# Substitutions in a minibinder against a Burkholderiales peptidylprolyl isomerase

The target is a peptidylprolyl isomerase from Burkholderiales, or possibly one domain of it. Enzymes of this class interconvert the cis and trans forms of peptide bonds preceding proline.

Target sequence: MLIAPPCVVTLTWTLTDAQNRPIDALDTPTEFLFGGSDLLAGIEDALAGQAAGFETRVQLEPEQAFGDYHPELVCFEPRSLFPDELEVGLAFEGLPPGHQSADMPADAIYVVTEIYPEHVVLDGNHPLAGMALRIALKVVDVRAATDEEAEAGTVGAAAVSVLRGRDGDAPLH

Starting binder, 65 residues: MRRSRASARLSLRERLTERLLKRQSRRYAGYIGGEWVFIDFDELSDEEAIEAILAFRERRRAARR

Folding the sequences together gives this model.
Amino acid sequence: MLIAPPCVVTLTWTLTDAQNRPIDALDTPTEFLFGGSDLLAGIEDALAGQAAGFETRVQLEPEQAFGDYHPELVCFEPRSLFPDELEVGLAFEGLPPGHQSADMPADAIYVVTEIYPEHVVLDGNHPLAGMALRIALKVVDVRAATDEEAEAGTVGAAAVSVLRGRDGDAPLH
Amino acid sequence: MRRSRASARLSLRERLTERLLKRQSRRYAGYIGGEWVFIDFDELSDEEAIEAILAFRERRRAARR
Repeated sequence: MLIAPPCVVTLTWTLTDAQNRPIDALDTPTEFLFGGSDLLAGIEDALAGQAAGFETRVQLEPEQAFGDYHPELVCFEPRSLFPDELEVGLAFEGLPPGHQSADMPADAIYVVTEIYPEHVVLDGNHPLAGMALRIALKVVDVRAATDEEAEAGTVGAAAVSVLRGRDGDAPLH
Repeated sequence: MRRSRASARLSLRERLTERLLKRQSRRYAGYIGGEWVFIDFDELSDEEAIEAILAFRERRRAARR
């Protein structure tokens, strides 16, 4: 079956920066709707008209990926607004009540980058903001989209859900 | 909440975002109903962490009513 909208593609990938430094890998074959909201446009362009077994590498500039880095999304907040148990790398959904920074997105994820006795530095940028990305893709399978998937524009909105065991990877480090 | 394929249903953008978040951070936090609530990512698979984050967001939105 050839890839054309709407269909469901099963992918694996490896993700690196522009210097081939590893960022992420999806080794478990995973389904995405082609022609909806599940995939980046640059990936859909590379996969259009291909079939199962196709492999490709795509380089995306920041504007084709997660956008530019925005220094204004770095903020400084009083230490007293945060819990006593705090660490660099802790991720917060939004800023705490009483935050002093104006015009900060309410629904962004803010990661603690520095901790000082009187204040905390947080970064609201996407982890990949400002980065060009290299994605090595493998098409494992192609199937027709269901009417529900095509209408919703995503496999994530499928009305029929089948219970399956979770992937068994234990994240012990 | 039952085990689900929620992570298998995420867009590529969402999957990359949440997977990277899980690996950068041991913990994820938010302010719900007047107190700090944490998700500890230890012992969770990537898919379990994504599901936990999604459930956390639903709970936070419900509490903000």

The site has two parts. The binder's first helix lies across target residues including Leu40, Phe66, Pro127 and Leu128, with Asp24 alongside. The binder's first strand pairs with the target strand at Ala91 to Glu93, and its second strand and second helix add contacts nearby.

All structures and outcomes here are model predictions, and none comes from an experiment. Each mutant is made from the incumbent, the best design so far, and compared with it.

## p.Arg19Tyr

With p.Arg19Tyr, predicted binding is about the same. Arg19, in the binder's first helix, forms a salt bridge with target Asp24 and a hydrogen bond to the backbone of target Ala25. Tyrosine only grazes Asp24, and the binder repositions. These polar links appear dispensable, and the starting design remains the incumbent.

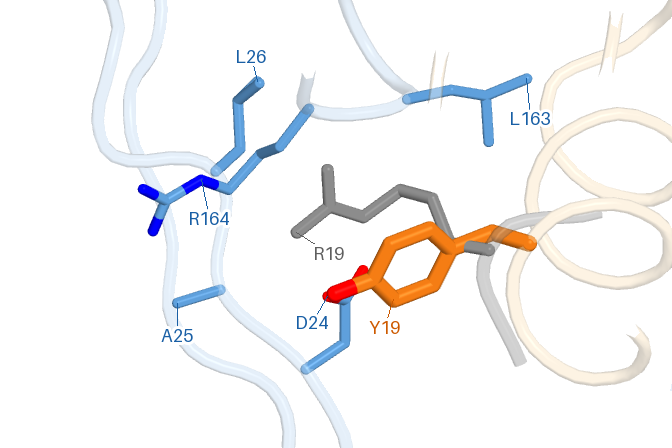
The p.Arg19Tyr site near target Asp24, Ala25 and Leu26, with the old side chain gray, the new one orange and target residues blue. Here and below, any dashes link polar atoms that lie close in one sampled model; the description keeps to bonds found in a majority of the models.

## p.Tyr31Leu

The p.Tyr31Leu mutant is predicted to bind better. On the binder's first strand, tyrosine touches target Pro97, whereas leucine reaches both Pro96 and Pro97. The binder moves, and its Arg64 loses a salt bridge to target Asp107. A compact aliphatic side chain may fit the nonpolar proline rings more snugly. This mutant becomes the incumbent.

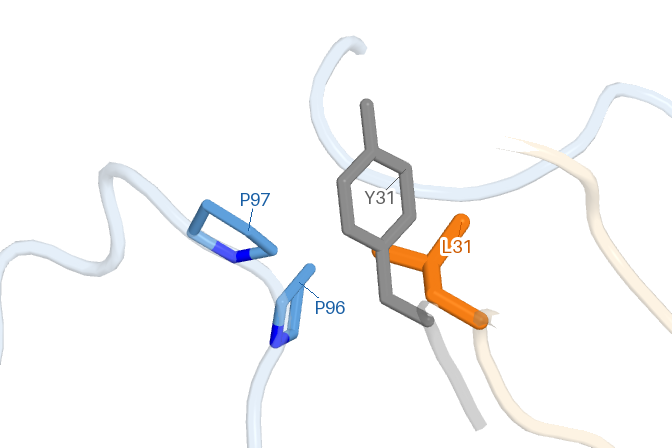
The p.Tyr31Leu substitution beside target Pro96 and Pro97.

## p.Ser7Arg

The p.Ser7Arg substitution leaves predicted binding essentially unchanged. Neither side chain makes lasting contact with the target from this binder loop, so the added charge seems to lack a partner. Binder Leu16 loses touch with target Trp13, and the incumbent stays.

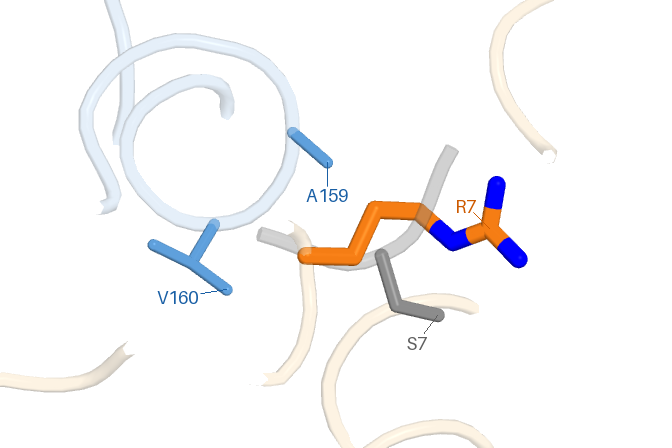
The p.Ser7Arg site, with target Ala159 and Val160.

## p.Ala29Glu

Predicted binding is far weaker with p.Ala29Glu. Binder Ala29 sits within the strand pairing, making backbone hydrogen bonds to target Ala91 and Glu93 and resting against Phe92. The mutant cannot be placed on the target with confidence, so its contacts are unknown. A larger, charged side chain probably cannot fit this close, nonpolar spot. Alanine stays.

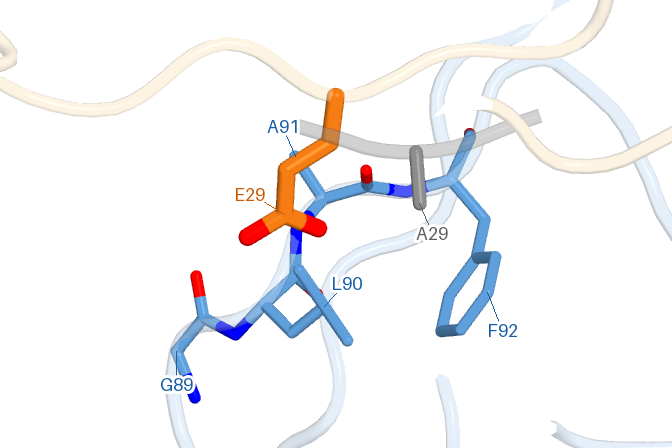
The p.Ala29Glu mutant laid onto the earlier design's pose, near target Leu90, Ala91 and Phe92.

## p.Arg27Thr

The p.Arg27Thr substitution is expected to hurt. Arg27, on the binder's first strand, forms a salt bridge with target Glu87. Threonine keeps the backbone hydrogen bond to target Ala91 and touches Leu90, but cannot pair with the acid. Binder Leu12 also loses contact with target Phe32. The new nonpolar contact apparently does not make up for the salt bridge, and arginine is retained.

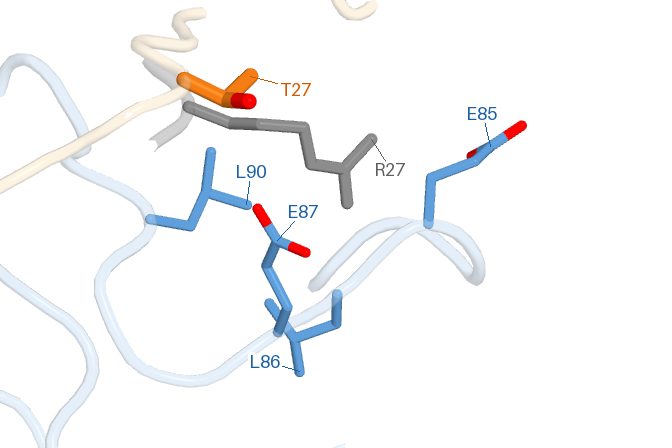
The p.Arg27Thr substitution near target Glu85, Glu87 and Leu90.

## p.Phe38Lys

The p.Phe38Lys mutant is predicted to bind much more weakly. Phe38, on the binder's second strand, lies against target Pro83 and Glu85. Although lysine could in principle pair with the glutamate, no reliable bound arrangement emerges. The aromatic ring may be needed to cover the proline or to support the binder's own fold. Phenylalanine stays.

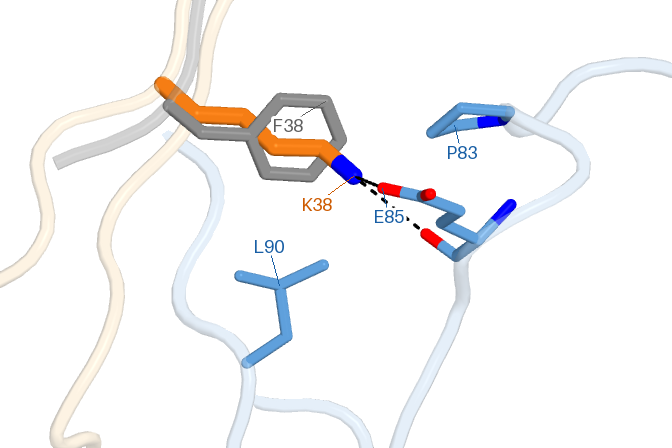
The p.Phe38Lys site, with target Pro83, Glu85 and Leu90.

## p.Ser11Gln

Predicted binding hardly changes with p.Ser11Gln. Both residues touch target Asp38 from the loop before the binder's first helix, and the longer side chain finds no additional partner. The binder shifts, its Arg9 loses contact with target Val155, and the substitution is not kept.

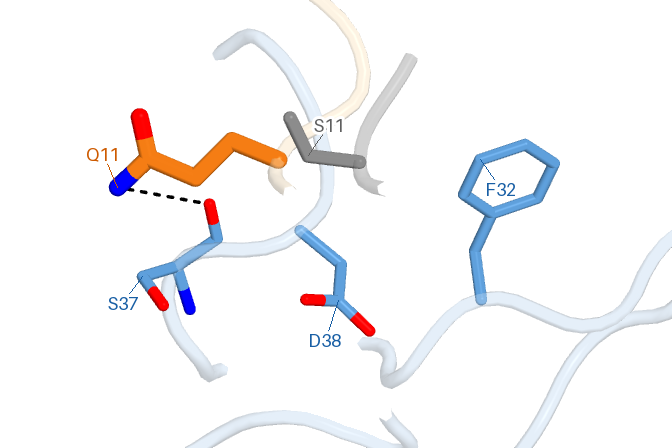
The p.Ser11Gln substitution near target Phe32, Ser37 and Asp38.

## p.Arg57Lys

The p.Arg57Lys mutant is predicted to bind about as well as the incumbent. From the binder's second helix, lysine preserves arginine's salt bridge to target Glu93, which suggests that either positive group serves. The binder settles differently, bringing its Tyr28 against target Ile109. The incumbent stands.

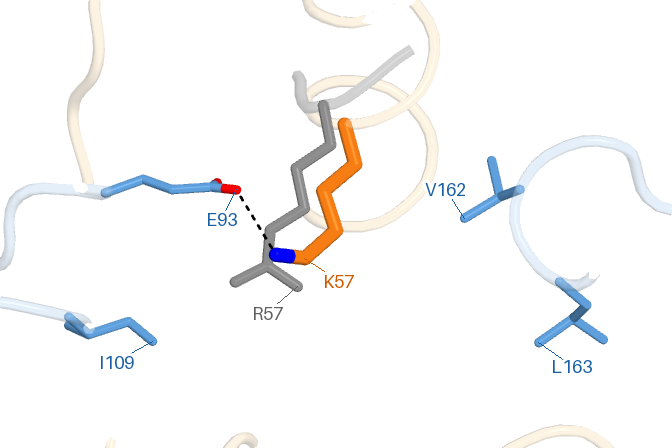
The p.Arg57Lys substitution near target Glu93 and Ile109.

## p.Leu21Phe

With p.Leu21Phe, the design is predicted to bind worse. Leu21, in the binder's first helix, touches target Ile109, and phenylalanine adds Val111 and Pro127. The binder moves, its Arg23 meeting target Asp24 and its Tyr28 meeting target Ala91 and Ile109. These added contacts do not explain the decline, though the bulky ring may force a less favorable seating. It is not kept.

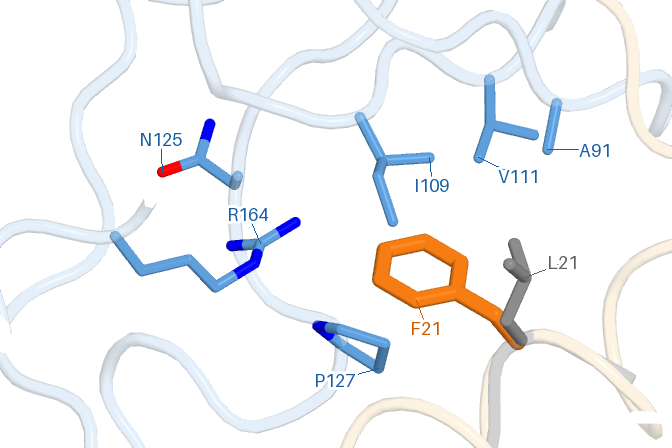
The p.Leu21Phe substitution among target Ile109, Val111 and Pro127.

## p.Glu14Ala

The p.Glu14Ala substitution is expected to make little difference. This position in the binder's first helix has no persistent target contact with either residue, so removing the charge seems to cost the interface nothing. The incumbent is unchanged.

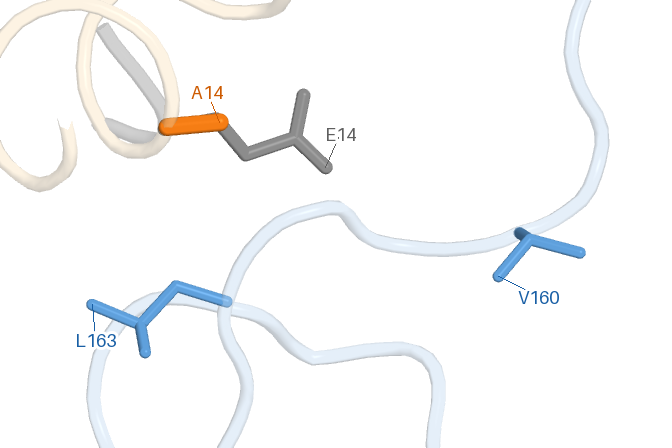
The p.Glu14Ala site, with target Val160 and Leu163.

## p.Leu21Ile

Predicted binding is stronger with p.Leu21Ile. Isoleucine keeps leucine's contact with target Ile109 and adds Pro127. Phenylalanine reaches that proline too, so the contact alone is unlikely to be the whole reason. Isoleucine may succeed by rearranging the same volume as leucine without displacing the binder. This mutant is the new incumbent.

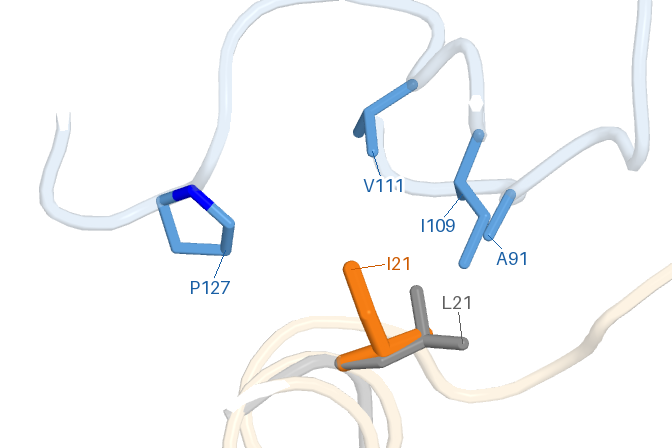
The p.Leu21Ile substitution near target Ile109, Val111 and Pro127.

## p.Tyr28Met

The p.Tyr28Met mutant shows no appreciable change in predicted binding. Tyr28, on the binder's first strand, hydrogen-bonds to target Glu93 and lies against it and Ile109. Methionine gives up Glu93 and touches target Ala91 and Ile109, while binder Arg60 loses its salt bridge to Glu93. Nonpolar contact may offset these polar losses. Tyrosine stays.

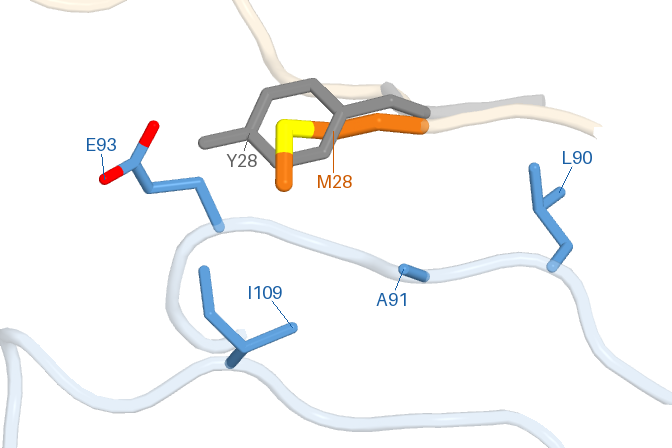
The p.Tyr28Met substitution near target Ala91, Glu93 and Ile109.

## p.Arg57Ala

The p.Arg57Ala mutant is predicted to bind more weakly. Arginine's salt bridge to target Glu93 disappears, and alanine only brushes Glu93 and Val160. Binder Tyr28 also loses its hydrogen bond to Glu93, although binder Arg15 and Arg19 gain contact with target Trp13 and Asp24, respectively. Since lysine is tolerated here, the positive charge is probably what matters. Arginine is retained.

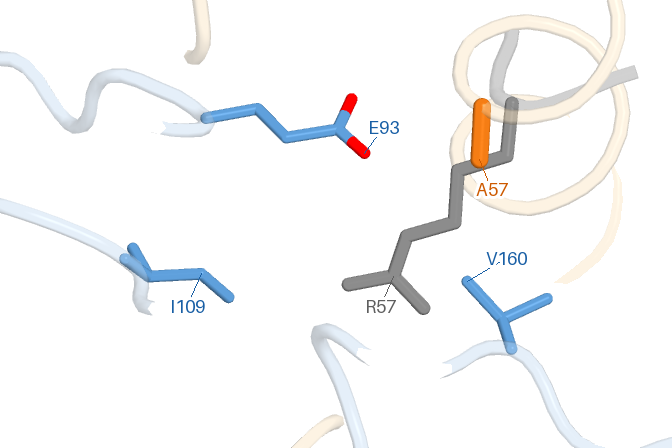
The p.Arg57Ala site, with target Glu93, Ile109 and Val160.

## p.Leu20Met

The p.Leu20Met substitution is expected to help. From the binder's first helix, both side chains contact target Ile23, Pro127 and Leu128. Elsewhere, binder Arg15 now touches target Trp13, and binder Arg19 rests against target Asp24. The unchanged partners at position 20 do not explain the gain, but flexible methionine may mold better to this hydrophobic patch. The mutant takes over as incumbent.

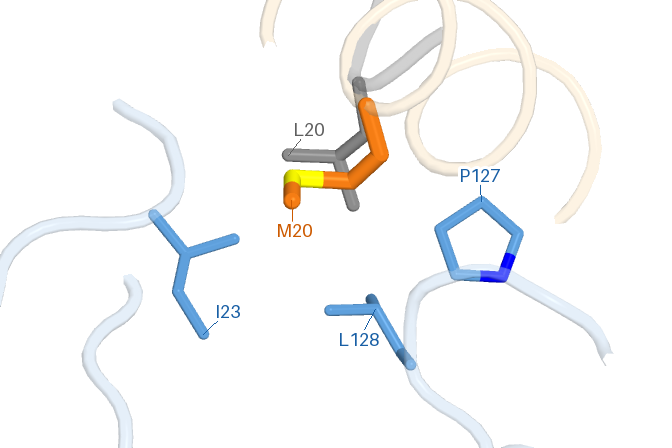
The p.Leu20Met substitution against target Ile23, Pro127 and Leu128.

## p.Ser25Ala

With p.Ser25Ala, the design is predicted to bind far worse. Ser25, in the loop joining the binder's first helix and first strand, hydrogen-bonds to the backbone of target Gly89. Alanine lacks the hydroxyl and only skims target Gly89 and Ala91. Binder Arg27 loses its salt bridge to target Glu87, while binder Phe38 gains contact with target Leu90. The hydroxyl plausibly anchors the start of the strand pairing, and serine stays.

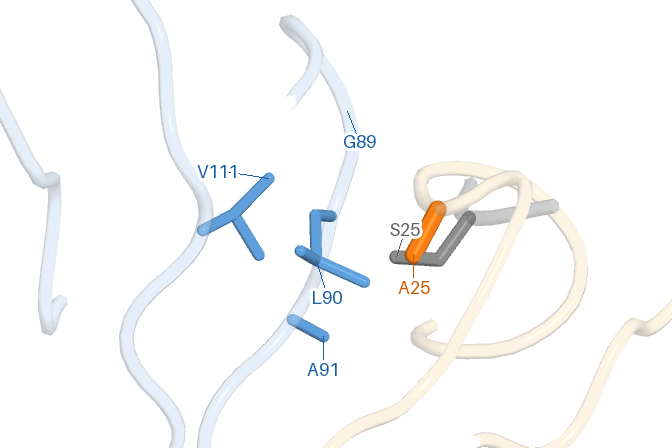
The p.Ser25Ala substitution near target Gly89, Leu90 and Ala91.

## p.Arg19Leu

Predicted binding holds level with p.Arg19Leu. Leucine still lies against target Asp24 but forms no salt bridge, and binder Arg60 loses its contact and salt bridge with target Glu93. As with tyrosine, the charge at position 19 seems unnecessary. The incumbent remains.

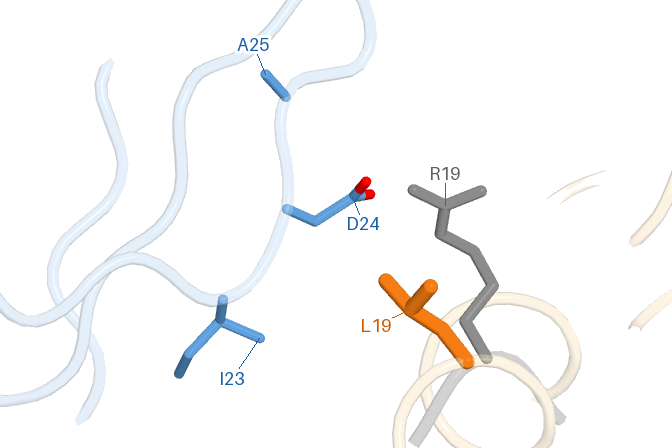
The p.Arg19Leu substitution near target Ile23, Asp24 and Ala25.

## p.Arg27Ala

The p.Arg27Ala substitution is expected to hurt severely. In this incumbent, Arg27 forms salt bridges with target Glu85 and Glu87 and a hydrogen bond to the Glu85 backbone. Alanine retains only the backbone pairing with target Ala91. Binder Ala29 and Phe38 gain contact with target Leu90, apparently to little benefit. As with threonine, losing the grip on the acidic loop is the likely cause. Arginine stays.

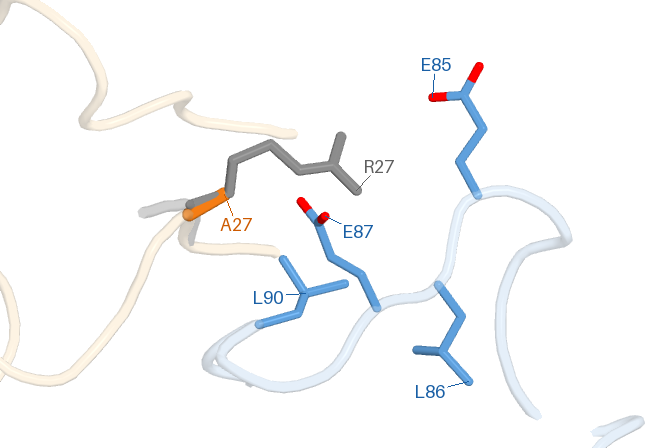
The p.Arg27Ala site, with target Glu85, Glu87 and Leu90.

## p.Ser7Arg + p.Glu18Gly + p.Arg19Leu

The p.Ser7Arg + p.Glu18Gly + p.Arg19Leu mutant is predicted to bind more tightly. Binder positions 7 and 18 make no sustained target contact before or after, and Leu19 touches target Asp24 without arginine's salt bridge. Binder Arg57 gains contact with target Ile109 and a hydrogen bond to the Asp107 backbone, and binder Tyr28 reaches target Ala91. Meanwhile, binder Arg15 and Arg27 no longer rest against target Trp13 and Glu85, respectively, and binder Arg60 loses its salt bridge to target Glu93.

The local contacts do not account for the gain. Both p.Ser7Arg and p.Arg19Leu are neutral alone, and p.Glu18Gly is untested alone, so the credit belongs to the combination. All three pass into the incumbent.

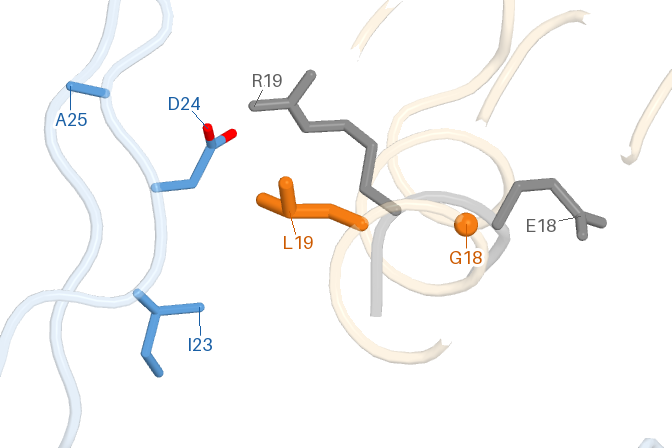
The p.Glu18Gly and p.Arg19Leu substitutions, with target Ile23, Asp24 and Ala25.

## p.Gln24Glu + p.Arg27Lys + p.Tyr28Gln

Predicted binding is weaker for p.Gln24Glu + p.Arg27Lys + p.Tyr28Gln. At the end of the binder's first helix, Gln24 rests on target Pro127, whereas glutamate only grazes it and Gly89. Lys27 keeps the backbone pairing with target Ala91 but loses arginine's links to Glu85 and Glu87. Gln28 touches Ala91 but gives up target Glu93 and Ile109.

The binder shifts, its Leu12 and Ile21 leaving target Leu39 and Pro127, respectively. Binder Arg57 loses its hydrogen bond to target Asp107, while binder Arg60 regains its salt bridge to target Glu93. The decline fits the other position 27 results, but no single substitution can be blamed. None is kept.

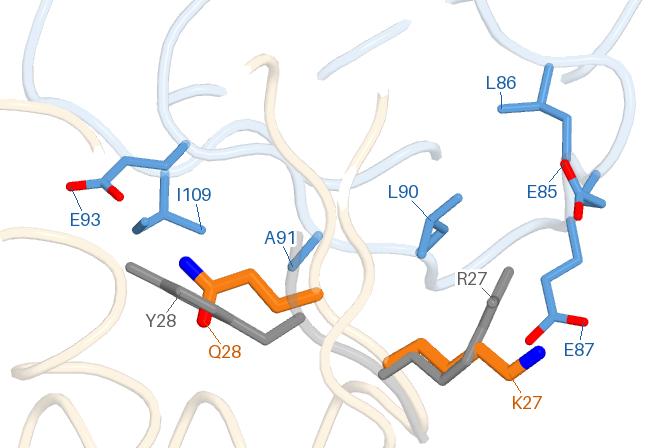
The p.Arg27Lys and p.Tyr28Gln substitutions near target Glu85, Glu87, Ala91, Glu93 and Ile109.

## The resulting design

The best design carries p.Ser7Arg + p.Glu18Gly + p.Arg19Leu + p.Leu20Met + p.Leu21Ile + p.Tyr31Leu. It is predicted to bind far better than the starting design, and its interface is modelled with confidence.

Final binder: MRRSRARARLSLRERLTGLMIKRQSRRYAGLIGGEWVFIDFDELSDEEAIEAILAFRERRRAARR

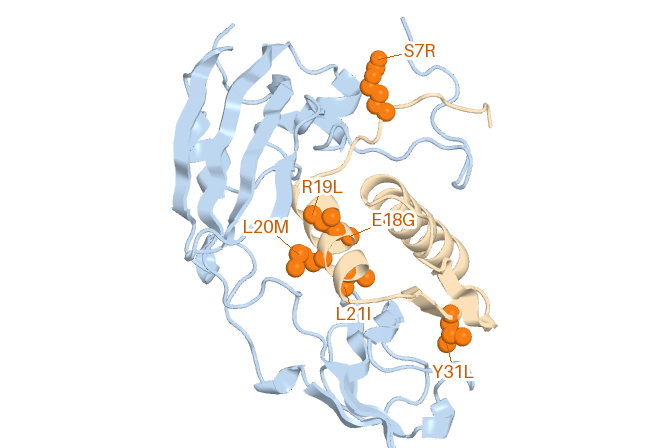
The whole final complex, with the target pale blue, the binder pale orange and side chains that differ from the start as orange spheres.

## What this target wants from a binder

The predictions favor a closely held strand pairing with target Ala91 to Glu93. On the binder, that means small Ala29 against target Phe92, a Ser25 hydroxyl for the target Gly89 backbone, and Arg27 reaching target Glu85 and Glu87. They also favor arginine or lysine at binder position 57 opposite target Glu93.

On the nonpolar surfaces, fit appears to matter more than bulk. The preferred binder residues are Met20 against target Pro127 and Leu128, Ile21 against Ile109 and Pro127, Leu31 against Pro96 and Pro97, and Phe38 against Pro83. Binder Leu12, Leu16 and Trp36 also make hydrophobic contacts, though their importance is untested. Binder positions 7, 11, 14, 19 and 28 tolerate the single substitutions tried.

The predictions argue against glutamate at binder position 29, lysine at 38, a bulky ring at 21, removing the hydroxyl at 25, and short, uncharged side chains at 27 or 57.